Q: The target is a 2Fe-2S ferredoxin-type domain-containing protein from Burkholderiales.

Target sequence: MAAPAARLPAPTPHRLTVLPGGWNLPAAHNQTLLQAARAAGIRLPSSCRNGTCRTCLARLLSGQVAYTIDWPGLLAEEKAEGWILPCVACARSDVVIDAPAASPLLGGC

Starting minibinder: LRRYLRALREIMFREYRKQGLSDDRIERLAKMHIERIERAEDPEAMALMMMSSFFGGDEEAFRAWLRRALQ

Structure prediction before any mutation:
């Protein structure tokens, strides 16, 4: 039978705040920001999810990220301006992003 | 590999222009991706993966486009 709920220590996820929508959600260190948003019911723009197509482009307003690939599809000046690719970026601190195209996932879609 | 890289540039220019990027920025992004491909253990596989990125997981559409691009 299923045991009573196992009381594992919670991971210590970072917080991902998505503006302008105002969502605040957990982002585990092993999740991309896209994955973290989706798990919390928030759709971020995506297509390839491998860092090439740039559909997921968003602006990092505060915090730090690291990428799951060794060259995300961003120019150096774009990174300096705060642009990130949430589909291949993982939080390395609490982060705030500007993703105006973010929306709640609608009933099963 | 050379034909794959030409096809990659073609799809990058087509799709990045839709996003409003200048041709100068697109050229620089293409160079960056090509340089990464040239360092890869399997450059053709990486080129294919990058090109397929623009098709949203539609493998059939990607393969149809690729066949034409390689002619």
């Amino acid at each position: 039978m299923a045991a009573p709920a196992a009381r594992l220590p919670a991971p210590t996820p970072h917080r991902l705040t998505v503006l302008p929508g105002g969502w605040n959600l957990p982002a585990a260190h092993n999740q991309t920001l896209l994955q973290a948003a989706r798990a919390a019911g928030i759709r971020l723009p995506s297509s390839c999810r491998n860092g090439t197509c740039r559909t997921c482009l968003a602006r990092l307003l505060s915090g730090q990220v690291a990428y799951t690939i060794d060259w995300p599809g961003l120019l150096a000046e774009e990174k300096a301006e705060g642009w990130i690719l949430p589909c291949v970026a993982c939080a390395r601190s609490d982060v705030v992003i500007d993703a105006p195209a973010a929306s709640p996932l609608l009933g099963g879609c | 590999l050379r034909r794959y890289l030409r096809a990659l540039r073609e799809i990058m220019f087509r799709e990045y222009r839709k996003q409003g990027l200048s041709d100068d920025r697109i050229e620089r992004l293409a160079k960056m991706h090509i340089e990464r491909i040239e360092r890869a253990e399997d450059p053709e596989a990486m080129a294919l993966m990058m090109m397929s990125s623009f098709f949203g997981g539609d493998e059939e559409a990607f393969r149809a486009w690729l066949r034409r691009a390689l002619q």

A: Every structure here, and every gain, loss or tie, is a computational estimate rather than a measurement.

Q: The first trial makes L21Y and R25K in the binder. Loop residue L21 touches target R54, while R25, in helix 2, touches L75 and forms salt bridges with E77 and E78. Is predicted binding up, down or flat?

A: Down. The variant has no reliable docked position. Tyrosine may be too bulky beside R54, but the replacements are not tested separately.

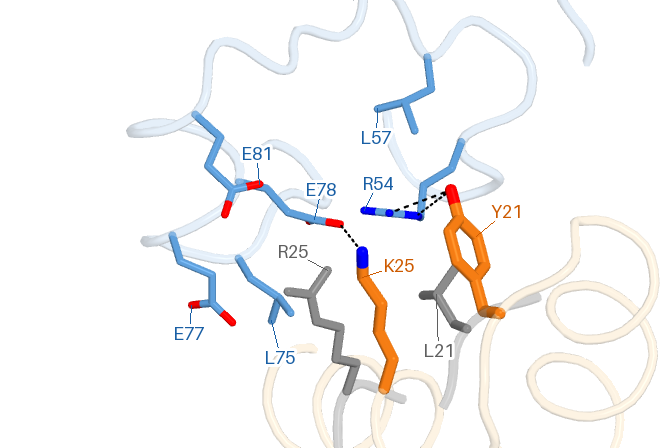
R25K and L21Y near target R54, L75, E77 and E78, with old side chains gray, new ones orange and target residues blue. Each close-up shows one of several predicted models, with close polar atoms joined by dashes; some don't hold up in repeat predictions, and the text doesn't count them.

Q: Take L21Q and R36Q. Binder R36, in helix 2, lies against target D70 and W71 and pairs with D70's charge. Is this predicted to outperform the baseline?

A: No, it underperforms, and its placement is uncertain. Neutral glutamine cannot form that salt bridge and is more polar than leucine, so either replacement could matter.

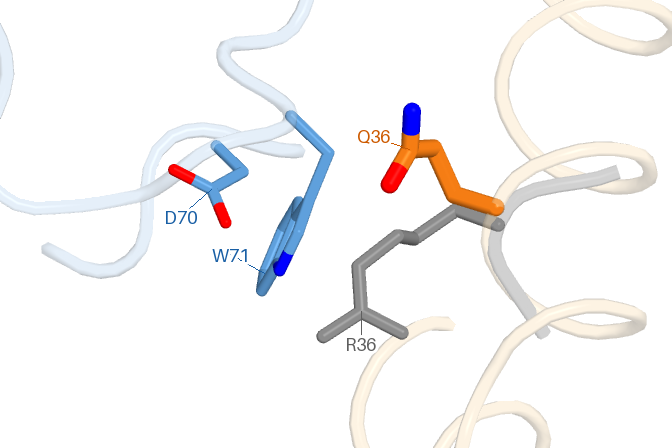
R36Q beside target D70 and W71.

Q: Binder Q19, in helix 1, hydrogen-bonds to the backbone of target C53. What does Q19L, with R36Y at the D70 contact, do to predicted affinity?

A: Lowers it. No dependable pose emerges. Leucine's side chain cannot hydrogen-bond and tyrosine lacks a positive charge, so two polar anchors are probably lost.

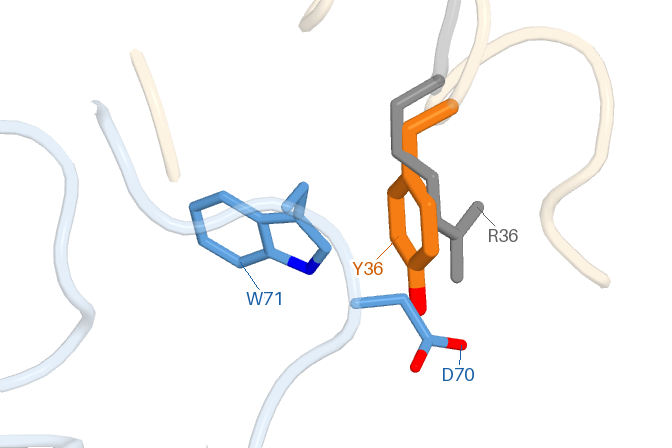
R36Y beside target D70 and W71.

Q: Judge R28F with R36K. Binder R28, in helix 2, rests on target L75 and pairs with E77, as R36 does with D70. Does predicted binding drop?

A: Yes, sharply, leaving the docking unresolved. Lysine keeps its charge and phenylalanine does not, which casts suspicion on R28F without clearing R36K.

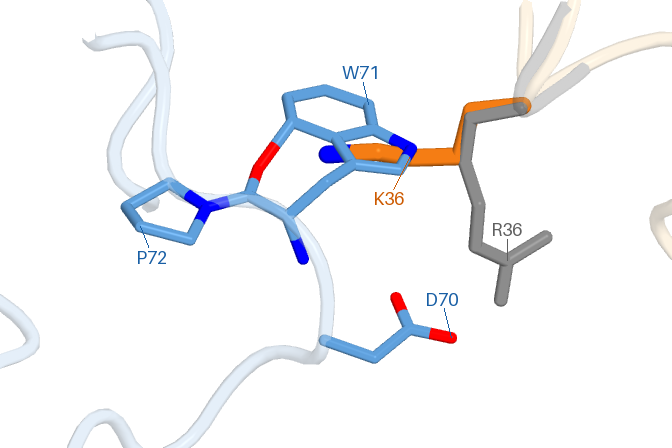
R36K laid onto the earlier pose, near target D70, W71 and P72.

Q: Binder Y16, in helix 1, hydrogen-bonds to target T52's backbone and touches R54. With Y16H, plus R36I at the D70 contact, is predicted binding up, down or flat?

A: Down, with no trustworthy pose. Isoleucine cannot pair with D70, a plausible cost, though histidine's share is unknown.

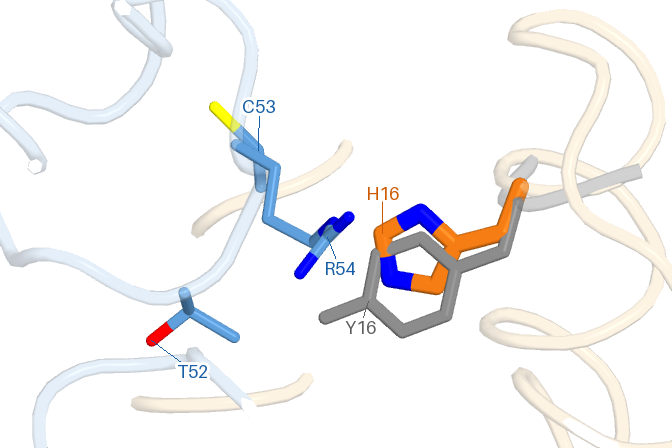
Y16H near target T52, C53 and R54.

Q: Q19F and R28A replace the binder's partners for target C53 and for L75 and E77. Is this variant predicted to beat the baseline?

A: No, it falls far short and cannot be placed reliably. Neither new side chain can hydrogen-bond or carry charge, which may explain the loss.

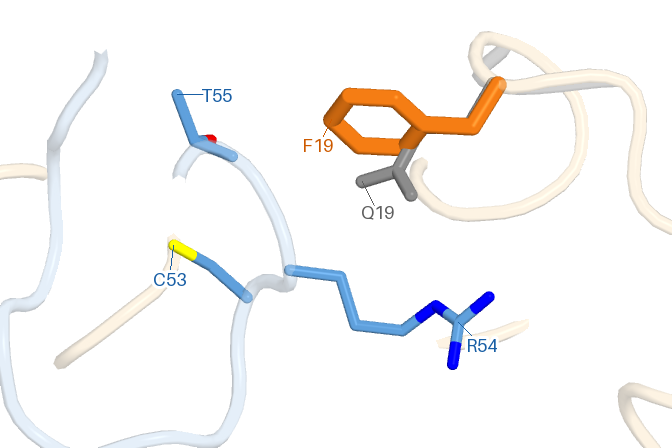
Q19F laid onto the earlier pose, near target C53, R54 and T55.

Q: Binder E10, in helix 1, makes no steady contact, and H33, in helix 2, touches target W71. What do E10L and H33Y do to predicted affinity?

A: Raise it, and both enter the baseline. Y33 lies against T52, W71 and G73 and hydrogen-bonds to T52's backbone. Its longer reach seems to link two target loops. L10 stays off the interface, though an indirect contribution is possible.

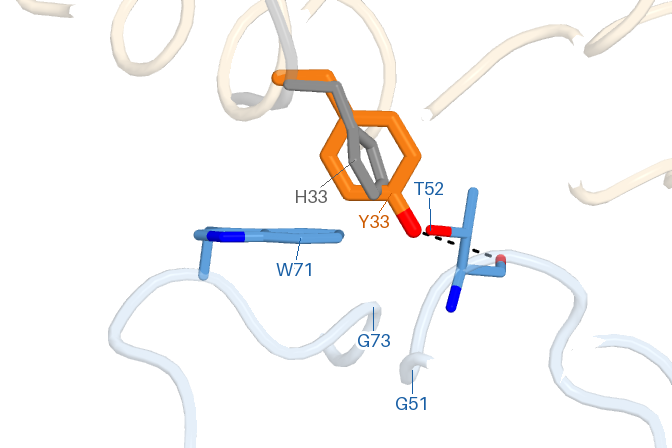
H33Y among target G51, T52, W71 and G73.

Q: Judge Y4L, Y33H, P43K and A47M. Of these binder positions, only Y33 steadily touches the target, at T52, W71 and G73. Does predicted binding drop?

A: Yes, it drops. H33 keeps only a touch on T52, without the hydrogen bond, while R36 loses D70 and Y16 loses C53. The other new residues make no steady contact, so the shorter ring is the likeliest cause.

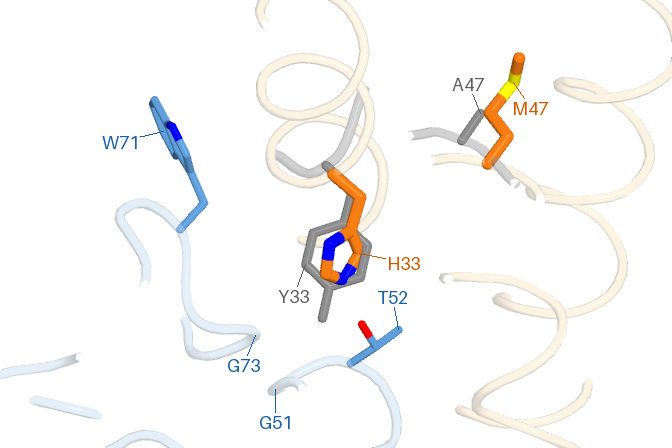
Y33H and A47M, with target G51, T52, W71 and G73.

Q: Next come L1S, I11V, Y16S and R25K. Binder L1 and I11 have no steady contacts, Y16 engages target T52, C53 and R54, and R25 meets L75 and E78. Is predicted binding up, down or flat?

A: Up, by a large margin, and all four join the baseline. K25 keeps the L75 contact and E78 salt bridge, while S1, V11 and S16 have no steady partners. The contacts do not explain this gain.

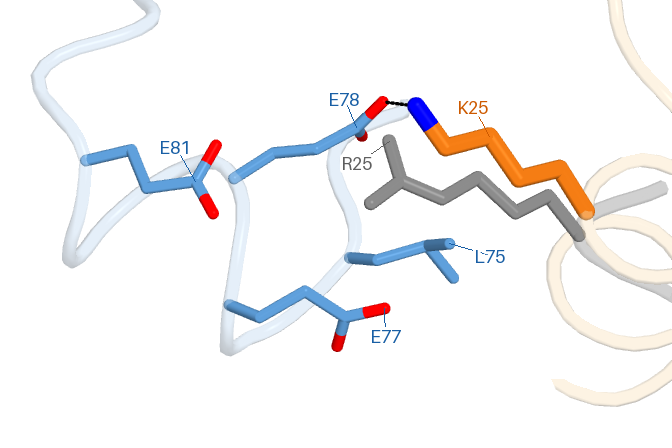
R25K near target L75, E77, E78 and E81.

Q: Consider R28K, L29S, M32V and S53Y. In binder helix 2, R28 meets target L75 and E77, L29 nestles against R54, G73, L74 and L75, and M32 grazes P72 and L74. In helix 3, S53 touches C48 and T52 and hydrogen-bonds to N50. Is the variant predicted to outperform the baseline?

A: No, it does far worse, with no settled pose. Serine may leave L29's hydrophobic patch uncovered, and tyrosine may crowd the space at 53.

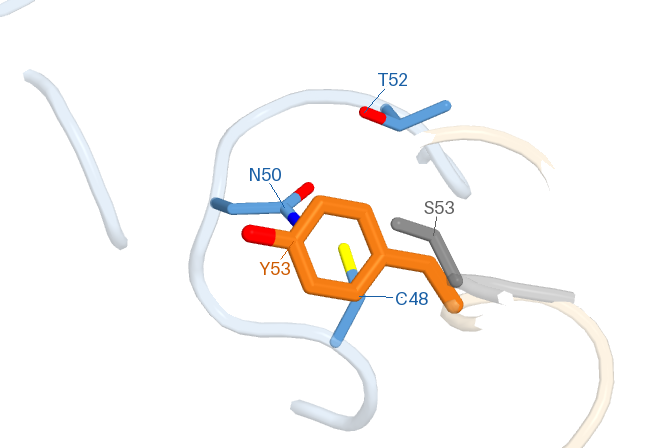
S53Y laid onto the earlier pose, near target C48, N50 and T52.

Q: Binder S16 has no steady partner, and Y33 spans target T52, W71 and G73. What do S16Y and Y33H do to predicted affinity?

A: Lower it. Y16 regains the T52 backbone bond and touches C53 and R54, but H33 holds only W71, and L21 loses R54. Tyrosine at 16 apparently cannot substitute for tyrosine at 33.

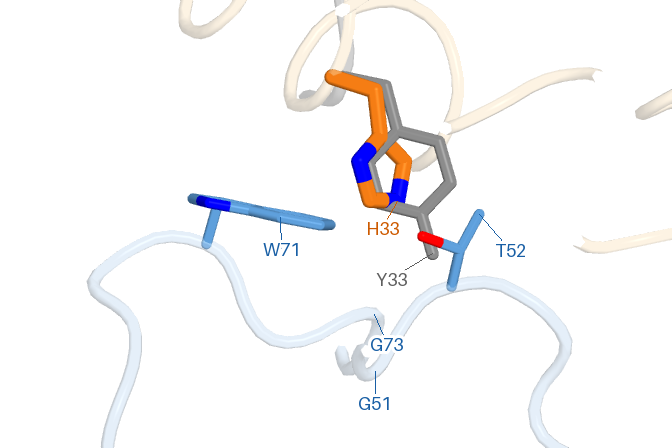
Y33H among target G51, T52, W71 and G73.

Q: Judge R39Y with S53Q. Binder R39, in helix 2, has no steady contact, while S53 sits against target C48, N50 and T52. Does predicted binding drop?

A: Yes, steeply, and the docking is uncertain. Glutamine can hydrogen-bond but may be too long for serine's niche. R39Y could also contribute.

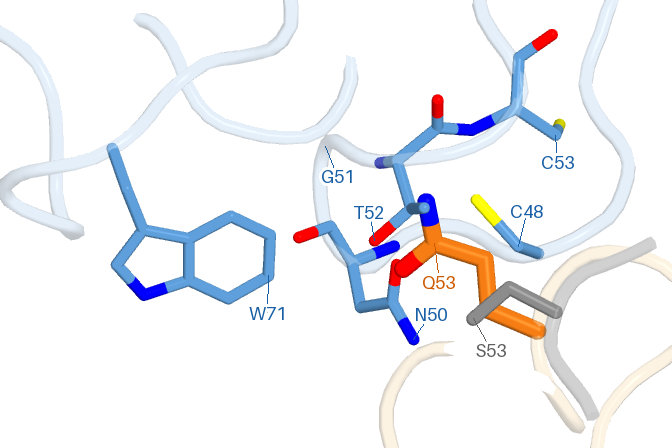
S53Q laid onto the earlier pose, near target C48, N50, T52 and C53.

Q: Y33S replaces the binder ring spanning target T52, W71 and G73, and F54L the helix 3 ring against T52 and C53. Is predicted binding up, down or flat?

A: Far down. S33 has no steady contact, and L54 keeps only T52. K25 packs against E78, but L29 loses G73 and R36 loses its packing on D70. The smaller side chains probably leave gaps.

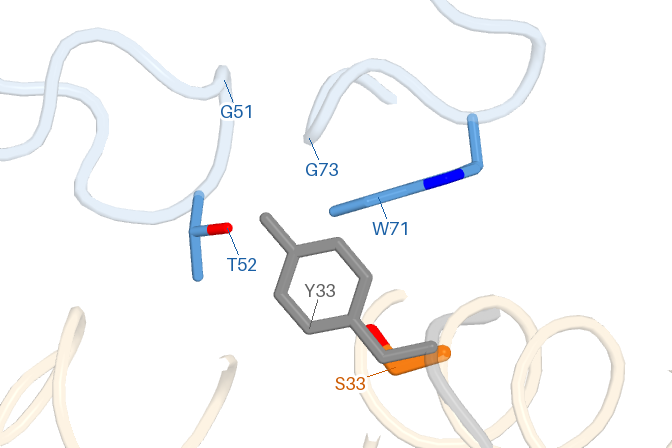
Y33S near target G51, T52, W71 and G73.

Q: R28K and Y33N change the binder's partners for target L75 and E77 and for T52, W71 and G73. Is the pair predicted to outperform the baseline?

A: No, it underperforms badly. K28 preserves arginine's contacts, whereas N33 holds none, pointing to the missing ring. Binder M32 and E35 now touch W71, but L21 loses R54 and L29 loses G73 and L74.

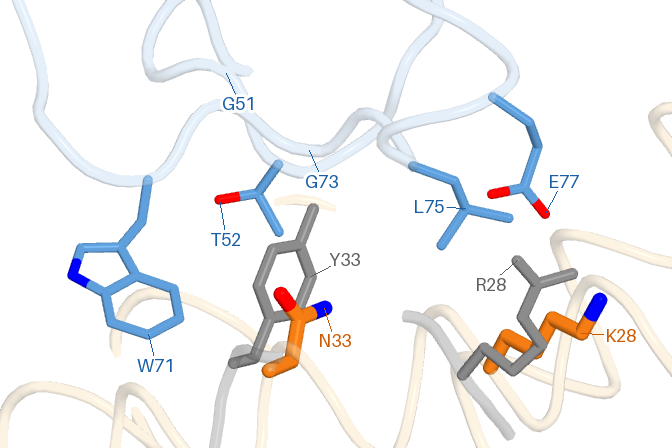
Y33N and R28K near target T52, W71, G73, L75 and E77.

Q: Binder L29 covers target R54 and G73 through L75, and S53 meets C48, N50 and T52. What do L29E and S53H do to predicted affinity?

A: Lower it greatly, leaving no credible pose. Glutamate puts charge against a largely nonpolar patch, and histidine may be too large. Either could be responsible.

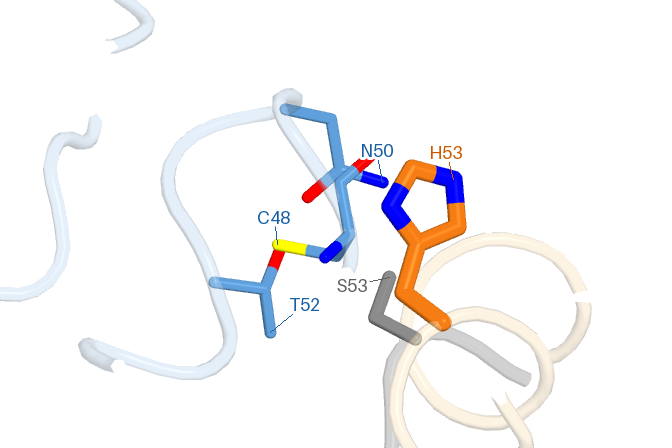
S53H laid onto the earlier pose, near target C48, N50 and T52.

Q: Judge L21K with R28Y. Binder L21 touches target R54, and R28 meets L75 and E77. Does predicted binding drop?

A: Yes, heavily, and the binder's position is unclear. Lysine may repel R54, while tyrosine cannot form the E77 salt bridge.

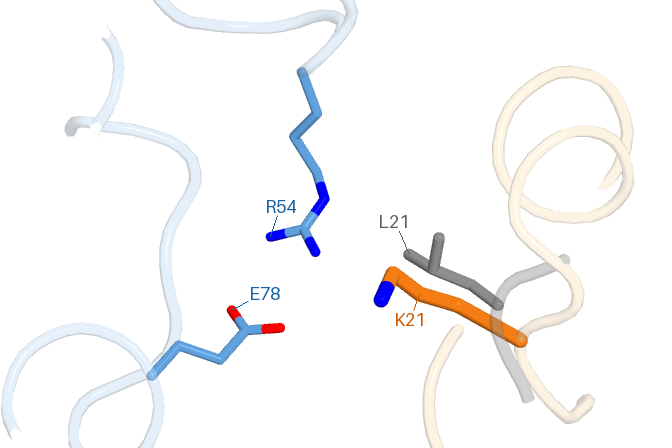
L21K laid onto the earlier pose, near target R54 and E78.

Q: Take E15N, S16Y, Q19R and K25R. Binder E15 and S16 lack steady contacts, Q19 bonds to target C53's backbone, and K25 meets L75 and E78. Is predicted binding up, down or flat?

A: Flat, so the baseline stands. Y16 bonds to T52 and touches R54, R25 adds an E77 salt bridge, and N15 has no steady partner. R19 bonds to the C53 and R54 backbones but brings like charge against R54, which L21 no longer touches. Gains and costs may cancel.

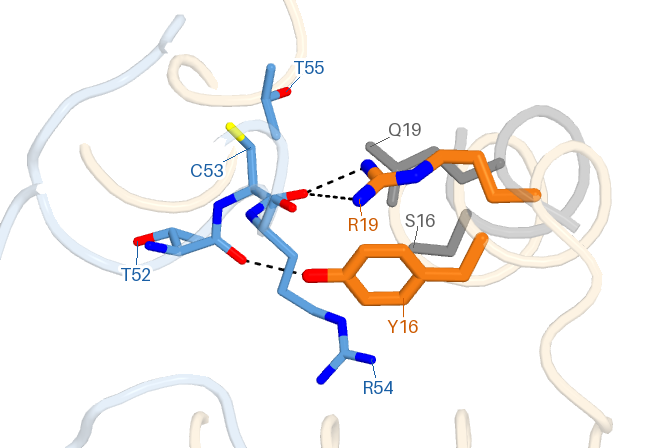
Q19R and S16Y near target T52, C53, R54 and T55.

Q: Which design is best overall?

A: The one carrying L1S, E10L, I11V, Y16S, R25K and H33Y. It has a confidently modelled interface and far better predicted binding than the start.

Final sequence: SRRYLRALRLVMFRESRKQGLSDDKIERLAKMYIERIERAEDPEAMALMMMSSFFGGDEEAFRAWLRRALQ

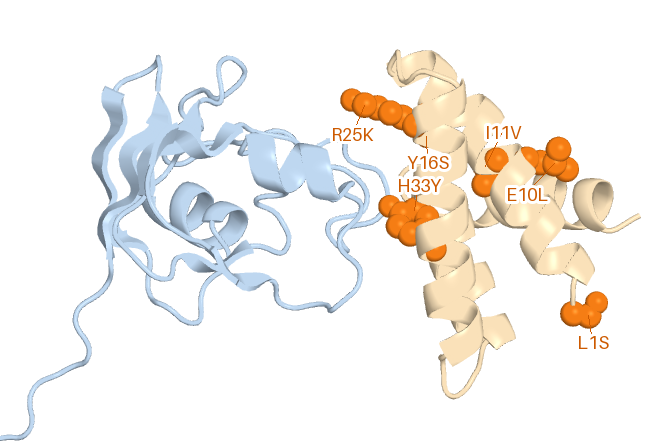
The final complex, with the target pale blue, the binder pale orange and side chains that differ from the start as orange spheres.

Q: What does this target want from a binder?

A: The predictions favor tyrosine at binder position 33, bridging target T52 and W71, since every variant with histidine, serine or asparagine there trails a baseline with tyrosine. Around it, they favor hydrophobic L21 against R54, L29 against G73 through L75, and F54 against T52 and C53, with M49 and M50 covering W71. Small, polar S53 suits N50, and Q19 supplies a hydrogen bond to C53's backbone. Positive side chains at 25, 28 and 36 match target E78, E77 and D70, with arginine the safer choice at 28 and 36. Position 16 need not touch the target.

They disfavor bulk at 53, polar residues at 21 and 29, smaller side chains at 33, and lost charge at 28 or 36. Because every trial combines replacements, each preference is an inference.